Interviewer: How does one small chain complement a surface that mixes exposed strand edges, hydrophobic side chains and charges of both signs? That is the problem this Tox-MPTase4 domain-containing protein from Paenibacillus durus poses for a 64-residue minibinder.

The target sequence is: MRVSGQVRLTPNGLRIMSIRDMKIYQREMSTIKTKVIFDKKGNILPENAAGGFDPETGVIVLRADASYLSAVHESYHLKQYNLLGKEEYLKLSKAEREEFVYNEIMKNKHLFNAAEIYEAQRYIFKVRNGAWPLSDWKGY

The starting binder is: MEDDDDLLDSSSPNLTPEDRELIEELAERFLKKKSKNVPLSFEPAPGMSPEEYAKYVDEFEKDQ

In silico complex, binder last:
Amino acid sequence: MRVSGQVRLTPNGLRIMSIRDMKIYQREMSTIKTKVIFDKKGNILPENAAGGFDPETGVIVLRADASYLSAVHESYHLKQYNLLGKEEYLKLSKAEREEFVYNEIMKNKHLFNAAEIYEAQRYIFKVRNGAWPLSDWKGY
Amino acid sequence: MEDDDDLLDSSSPNLTPEDRELIEELAERFLKKKSKNVPLSFEPAPGMSPEEYAKYVDEFEKDQ
């Protein structure tokens, strides 16, 4: 993963993909036969969903202003799907799928800034505990 | 000439009929069915505070 020049950030510090970044991501997924759709019309994803992975088709959908973190998150769902195959993947709980993604992010921490790691930790906290951490939580 | 012609997005005039069908199928599972078995991820949209985001996700999950 390459970072150069000024990158737009969300208010909490997540890097936002440029159009060039989106094309690179789409091409990378294409090399492993995975289609990526960017939901510019807002007619695929629920409101404020950042992305999704569809195990029925193997397709990744991302919000039009997707962060790098969102794109990588969905690609790690795809990784698990490819490792297990559709049938075994569908037997996993939502929590088990999210734990796999978190573990992949943490194995690859050097690819993310501190805010991106913190957001991944907040999300897995929510998954594990059923509630968001308090606002002064420092992460794991 | 145009780099945007290569990017596959839901508003593209270059969608094949197959891609249009796929988009409709995805919308059925992600948006209309409020699918409990399809992984969705959530994060703040640009301009959304972390507090607004958390509230939105909680409200969305309550409707499940």

Designer: All structures and effects here are computed predictions, with no binding measurements behind them. Each design is compared with the working design, meaning the best so far.

Interviewer: What does p.Leu7Ile + p.Leu26Tyr do to the starting binder?

Designer: Predicted affinity is much lower. Leu7, in the opening loop, lies against target Met22, Lys23 and Phe38, and Leu26, in the first helix, against target Asp54, Val59 and Val61. The variant cannot be placed reliably, so no new contacts explain the loss.

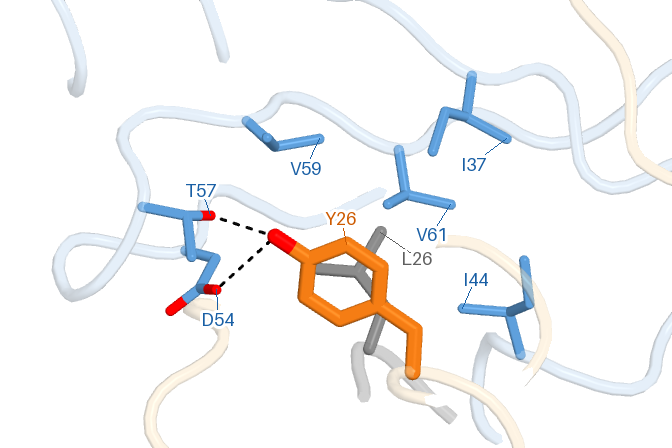
Binder p.Leu26Tyr, old side chain gray and new orange, with target Asp54, Val59 and Val61 in blue. Each close-up shows one of several predicted models, with close polar atoms joined by dashes; the text counts only contacts that most of the models share.

Interviewer: And p.Ser10Asp + p.Ser41Ile?

Designer: Predicted affinity is higher, and this becomes the working design. On the binder's strand, Ile41 gives up serine's hydrogen bond to target Glu74 but keeps the backbone pairing and adds packing, including against target Ser70 and Tyr123. Loop residue Asp10 retains its bonds to the target backbone, though it sits near the like-charged target Asp39. Better packing may explain the gain, but neither substitution is isolated.

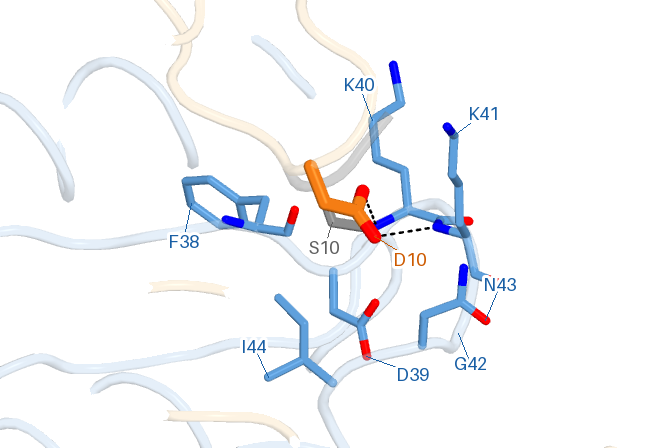
Binder p.Ser10Asp with target Phe38, Asp39, Lys40 and Lys41.

Interviewer: What about p.Phe30Tyr + p.Pro46Tyr?

Designer: The pair is predicted to be strongly deleterious. Phe30, in the first helix, nestles among target Ile44, Leu45 and Val61. Tyrosine keeps these neighbors and adds hydrogen bonds to the target backbone, while loop residue Tyr46 reaches target Ile16. The cost may lie elsewhere, as binder Glu43 loses bonds to the backbone of target Asn48 and Ser67.

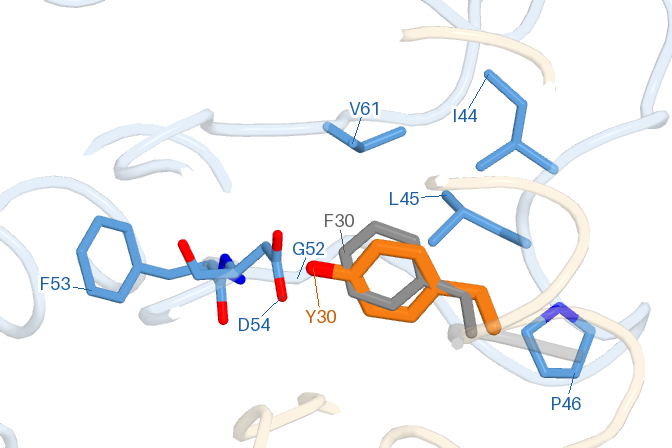
Binder p.Phe30Tyr with target Ile44, Phe53 and Asp54.

Interviewer: How does p.Asp58Ser fare?

Designer: It lowers predicted affinity. Asp58, in the second helix, forms a salt bridge with target Lys126 and a hydrogen bond with target Trp132. Serine, shorter and uncharged, holds neither, suggesting that the carboxylate helps anchor this helix.

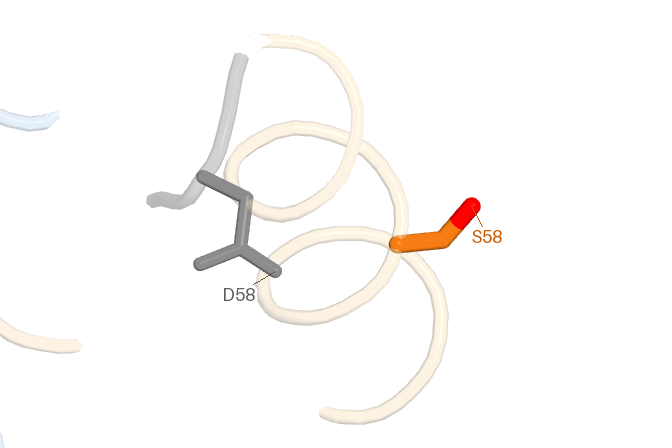
Binder p.Asp58Ser, with the old binder overlaid on the new pose.

Interviewer: And p.Asp6Lys + p.Glu61Phe?

Designer: This is predicted to be deleterious. Loop position 6 only grazes the target either way. Glu61, in the second helix, pairs with target Lys94 and Lys126 and hydrogen-bonds to target Tyr123. Phenylalanine merely rests against that Lys94, probably a poor exchange.

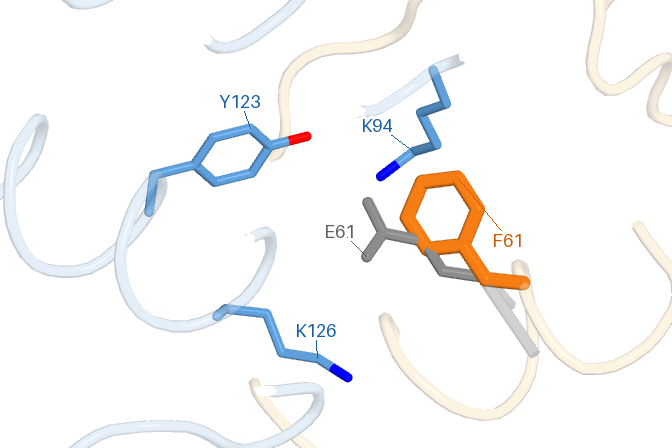
Binder p.Glu61Phe with target Lys94, Tyr123 and Lys126.

Interviewer: What comes of p.Arg29His + p.Phe30Trp?

Designer: Much lower predicted affinity. In the first helix, Arg29's salt bridge to target Asp54 becomes a hydrogen bond from histidine. Trp30 keeps most of phenylalanine's neighbors, trading target Phe53 for Pro46. Lost charge or added bulk could be responsible.

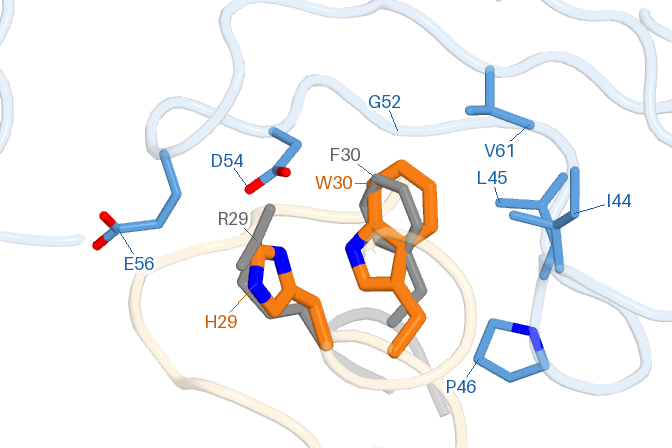
Binder p.Arg29His + p.Phe30Trp with target Pro46, Asp54 and Glu56.

Interviewer: What about p.Asp9Asn + p.Glu61Thr?

Designer: Predicted affinity is far lower. Loop residue Asn9 loses aspartate's salt bridge to target Lys40, and Thr61 loses glutamate's lysine partners. The binder shifts, and its Pro39 no longer pairs with the backbone of target Phe53.

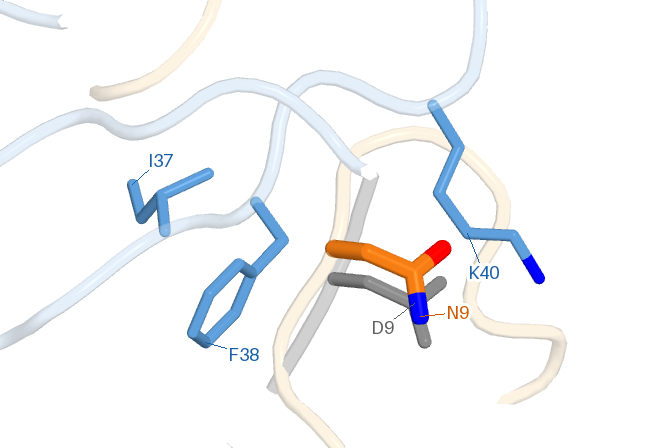
Binder p.Asp9Asn with target Ile37, Phe38 and Lys40.

Interviewer: And p.Ala54Asn?

Designer: It is predicted to be strongly beneficial and joins the working design. In the second helix, alanine already touches target Trp132 and bonds to it through the backbone. Asparagine preserves both interactions and adds a hydrogen bond to target Arg122, the likely source of the gain.

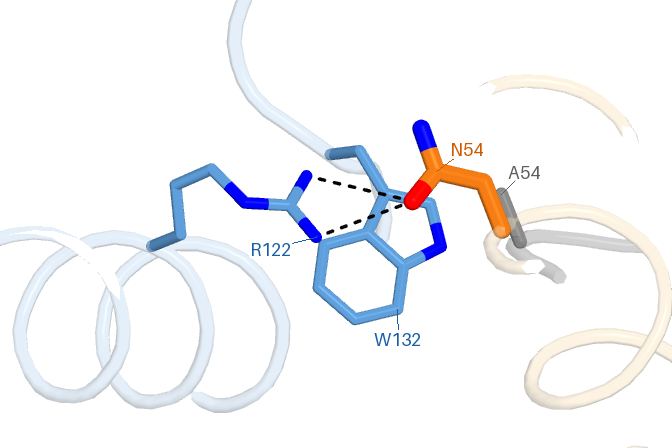
Binder p.Ala54Asn with target Arg122 and Trp132.

Interviewer: How does p.Ser11Ala fare?

Designer: It is predicted to be neutral and is not kept. Both residues touch target Lys41 from the opening loop, and alanine also meets target Lys40. The hydroxyl appears dispensable.

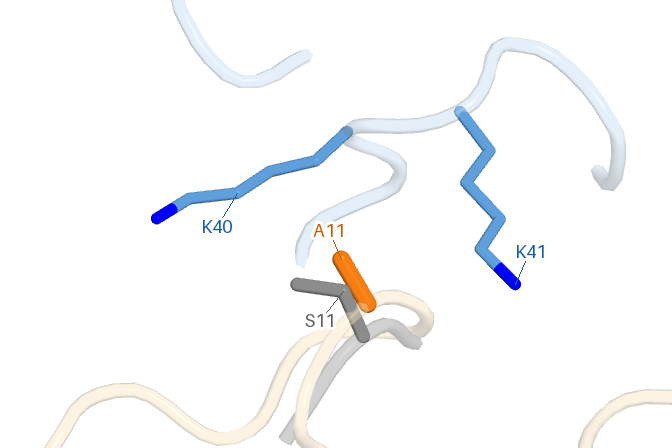
Binder p.Ser11Ala with target Lys40 and Lys41.

Interviewer: And p.Asp9Glu + p.Leu26Gln?

Designer: Predicted affinity is much lower. The binder adopts a different pose, with Gln26 leaving leucine's place on target Val59 and Val61 for target Ile37, and position 9 moving from target Phe38 and Lys40 to Lys23. A polar amide plausibly suits those valines poorly, though either substitution could contribute.

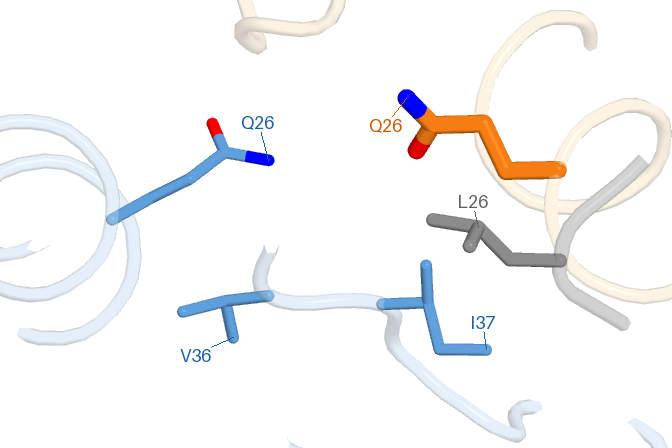
Binder p.Leu26Gln with target Gln26, Val36 and Ile37, the old binder overlaid on the new pose.

Interviewer: What does p.Leu31Tyr + p.Met48Tyr do?

Designer: It is predicted to be strongly deleterious. In the first helix, Tyr31 keeps leucine's contacts with target Asn43 and Pro46 and adds target Ile44 and Leu45. Loop position 48 loses only a glancing touch on target Asn48, and binder Pro44 leaves target Pro11. These contacts do not explain so large a drop.

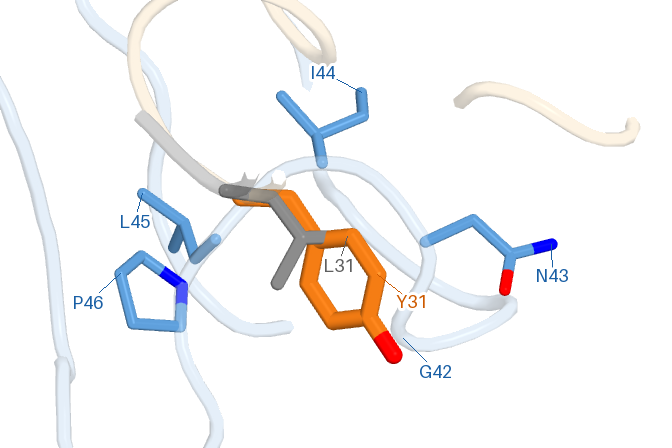
Binder p.Leu31Tyr with target Asn43, Ile44, Leu45 and Pro46.

Interviewer: What about p.Glu43Leu + p.Glu61Ala?

Designer: That design has far lower predicted affinity. Strand residue Glu43 forms a salt bridge with target Arg63 and hydrogen bonds with target Ser67 and Ser70, which leucine's side chain cannot make. Ala61 touches target Trp132 but forfeits the lysine salt bridges. Both losses probably matter.

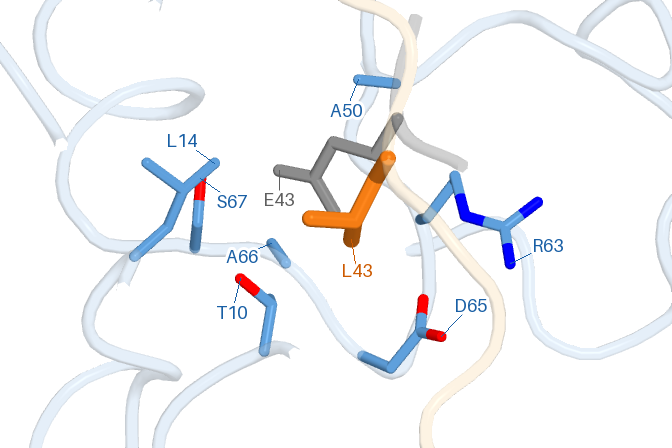
Binder p.Glu43Leu with target Leu14, Arg63 and Ser67.

Interviewer: And p.Ile41Gln + p.Asp58His?

Designer: Together they are predicted to be strongly deleterious. Gln41 hydrogen-bonds to target Ser70 and His73 but loses isoleucine's contact with target Tyr123 and backbone pairing with target Ala50. His58, like serine before it, finds no stable partner, and binder Asn54 lets go of target Arg122.

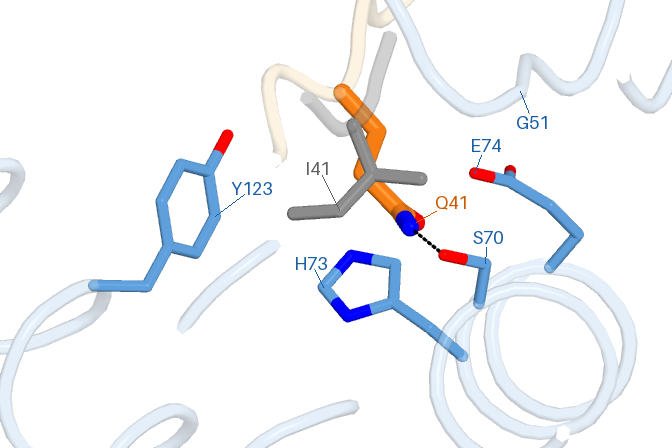
Binder p.Ile41Gln with target Ser70, His73 and Tyr123.

Interviewer: How does p.Ala45Pro fare?

Designer: Predicted affinity is much lower. Either residue only brushes the target from the loop after the strand, yet binder Glu43 loses contacts with target Ser67, and binder Pro44 with target Pro11. Proline's restricted backbone may pull these neighbors out of place.

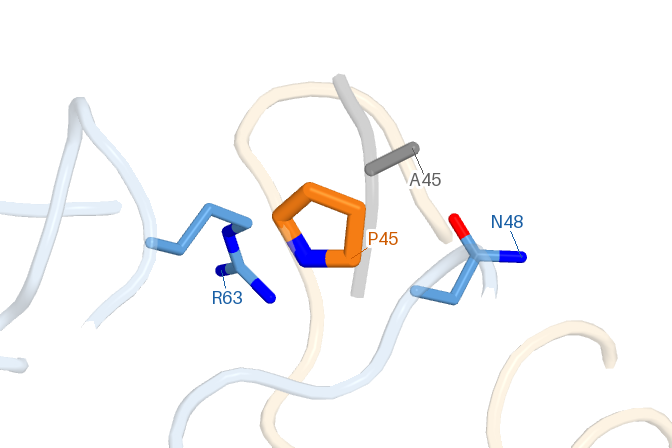
Binder p.Ala45Pro with target Asn48 and Arg63.

Interviewer: What comes of p.Ala27Gly + p.Arg29Ser?

Designer: The prediction is strongly deleterious. Position 27 hardly meets the target either way, but Ser29 loses arginine's salt bridge to target Asp54 and its contact with target Glu56. Glycine may also loosen the first helix.

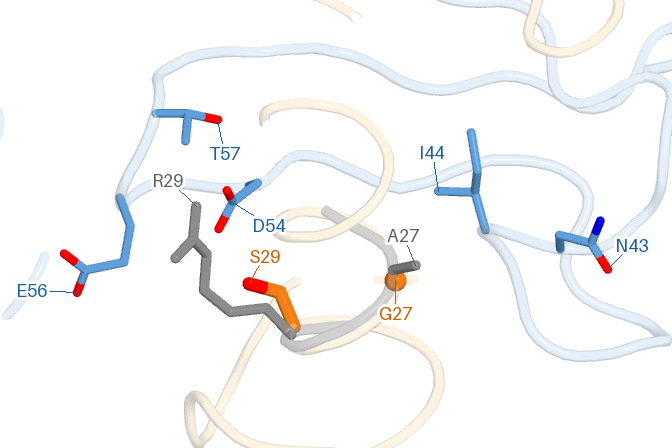
Binder p.Ala27Gly + p.Arg29Ser with target Asn43, Asp54 and Glu56.

Interviewer: And p.Asp10Arg + p.Arg29Trp?

Designer: Far lower predicted affinity. Arg10 abandons aspartate's hydrogen bonds to the backbone of target Phe38, Lys40 and Lys41, and makes no lasting contact with target Asp39 despite the opposite charge. Trp29 still lies against target Asp54 and Glu56 but cannot form a salt bridge.

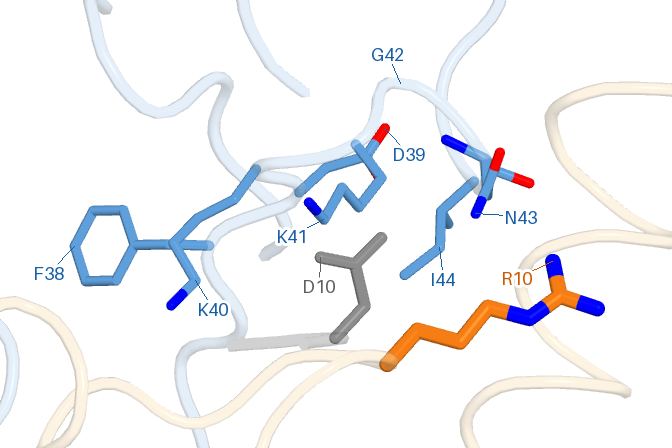
Binder p.Asp10Arg with target Phe38, Asp39, Lys40 and Lys41.

Interviewer: What does p.Phe30Asn do?

Designer: It is predicted to be strongly deleterious. Asparagine bonds to the backbone of target Asn43 and Ile44 but loses most of the ring's packing, including target Leu45, Phe53 and Val61. Alongside the tyrosine and tryptophan designs, this suggests that both phenylalanine's size and its nonpolar character matter.

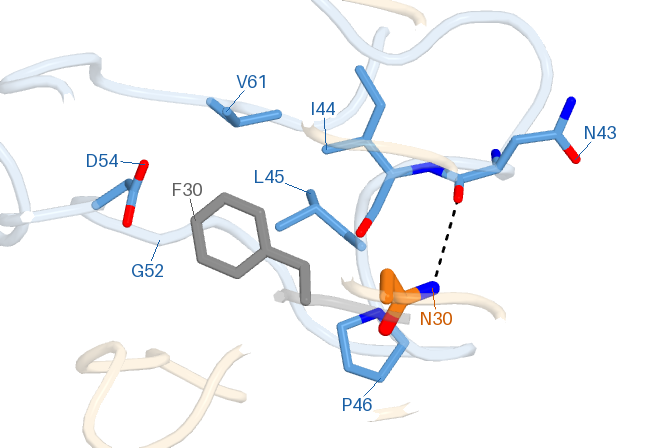
Binder p.Phe30Asn with target Asn43, Ile44, Leu45 and Val61.

Interviewer: What about p.Leu8Gly + p.Leu31Val?

Designer: Predicted affinity is lower. Loop residue Leu8 rests on target Lys35 and Ile37 and pairs with the backbone of target Phe38. Glycine keeps none of this, perhaps because the side chain holds that backbone in place. Val31 stays on target Pro46 while swapping target Asn43 for Leu45.

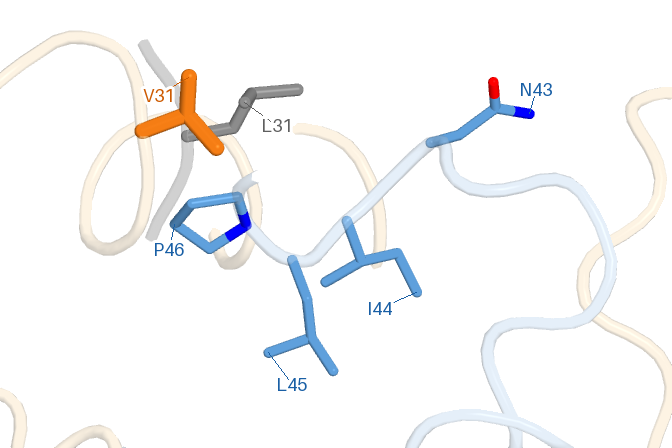
Binder p.Leu31Val with target Asn43, Leu45 and Pro46.

Interviewer: And p.Asp9Ser + p.Pro39Ser?

Designer: Predicted affinity is higher, so both enter the working design. Ser9 stays against target Phe38 and Lys40, and binder Asp4 gains a salt bridge to that lysine. On the strand, Ser39 sheds proline's packing against target Phe53 and Pro55 but keeps its backbone bond to the former. The new salt bridge or a less constrained strand might help, but the credit cannot be divided.

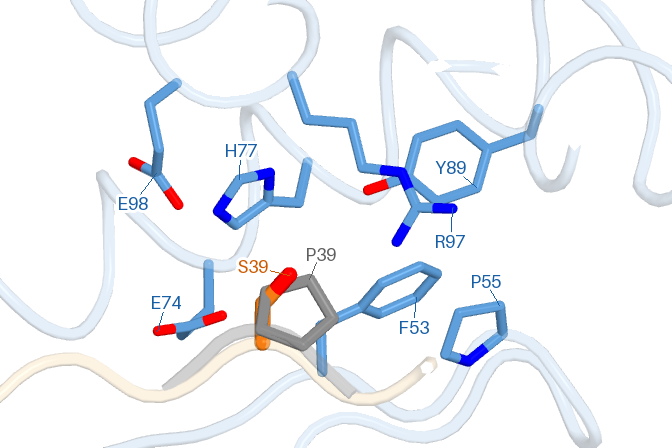
Binder p.Pro39Ser with target Phe53, Pro55 and His77.

Interviewer: Which design is best overall?

Designer: The one carrying p.Asp9Ser + p.Ser10Asp + p.Pro39Ser + p.Ser41Ile + p.Ala54Asn. Its predicted affinity is much higher than the starting binder's, and its interface is modelled with confidence.

Its sequence is: MEDDDDLLSDSSPNLTPEDRELIEELAERFLKKKSKNVSLIFEPAPGMSPEEYNKYVDEFEKDQ

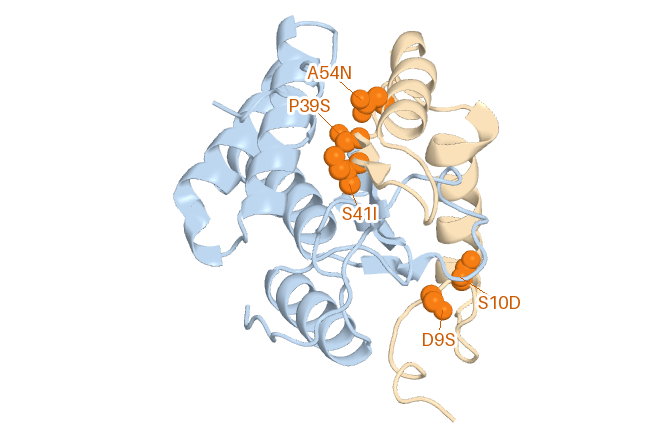
The final complex, target pale blue and binder pale orange, with side chains that differ from the start as orange spheres.

Interviewer: So what does this target want from a binder?

Designer: The predictions favor a strand paired with the backbone of target Ala50, Gly51 and Phe53, carrying a hydrophobic Ile41 near target His73 and Tyr123 and an acidic Glu43 facing target Arg63. In the first helix, they favor nonpolar Leu26 and Phe30 around target Val61, with Arg29 meeting target Asp54. In the second, they favor Asn54 for target Arg122, the clearest gain from one substitution, and carboxylates at 58 and 61 for the basic patch of target Lys126 and Lys94. Binder Leu8 and Asp10 hold the opening loop along target Phe38.

They disfavor proline at binder position 45, replacing Phe30, and removing the charges at 29, 43, 58 or 61, although among those charges only 58 is changed alone. Extra contacts are no guarantee of higher predicted affinity, especially when existing ones are lost along the strand.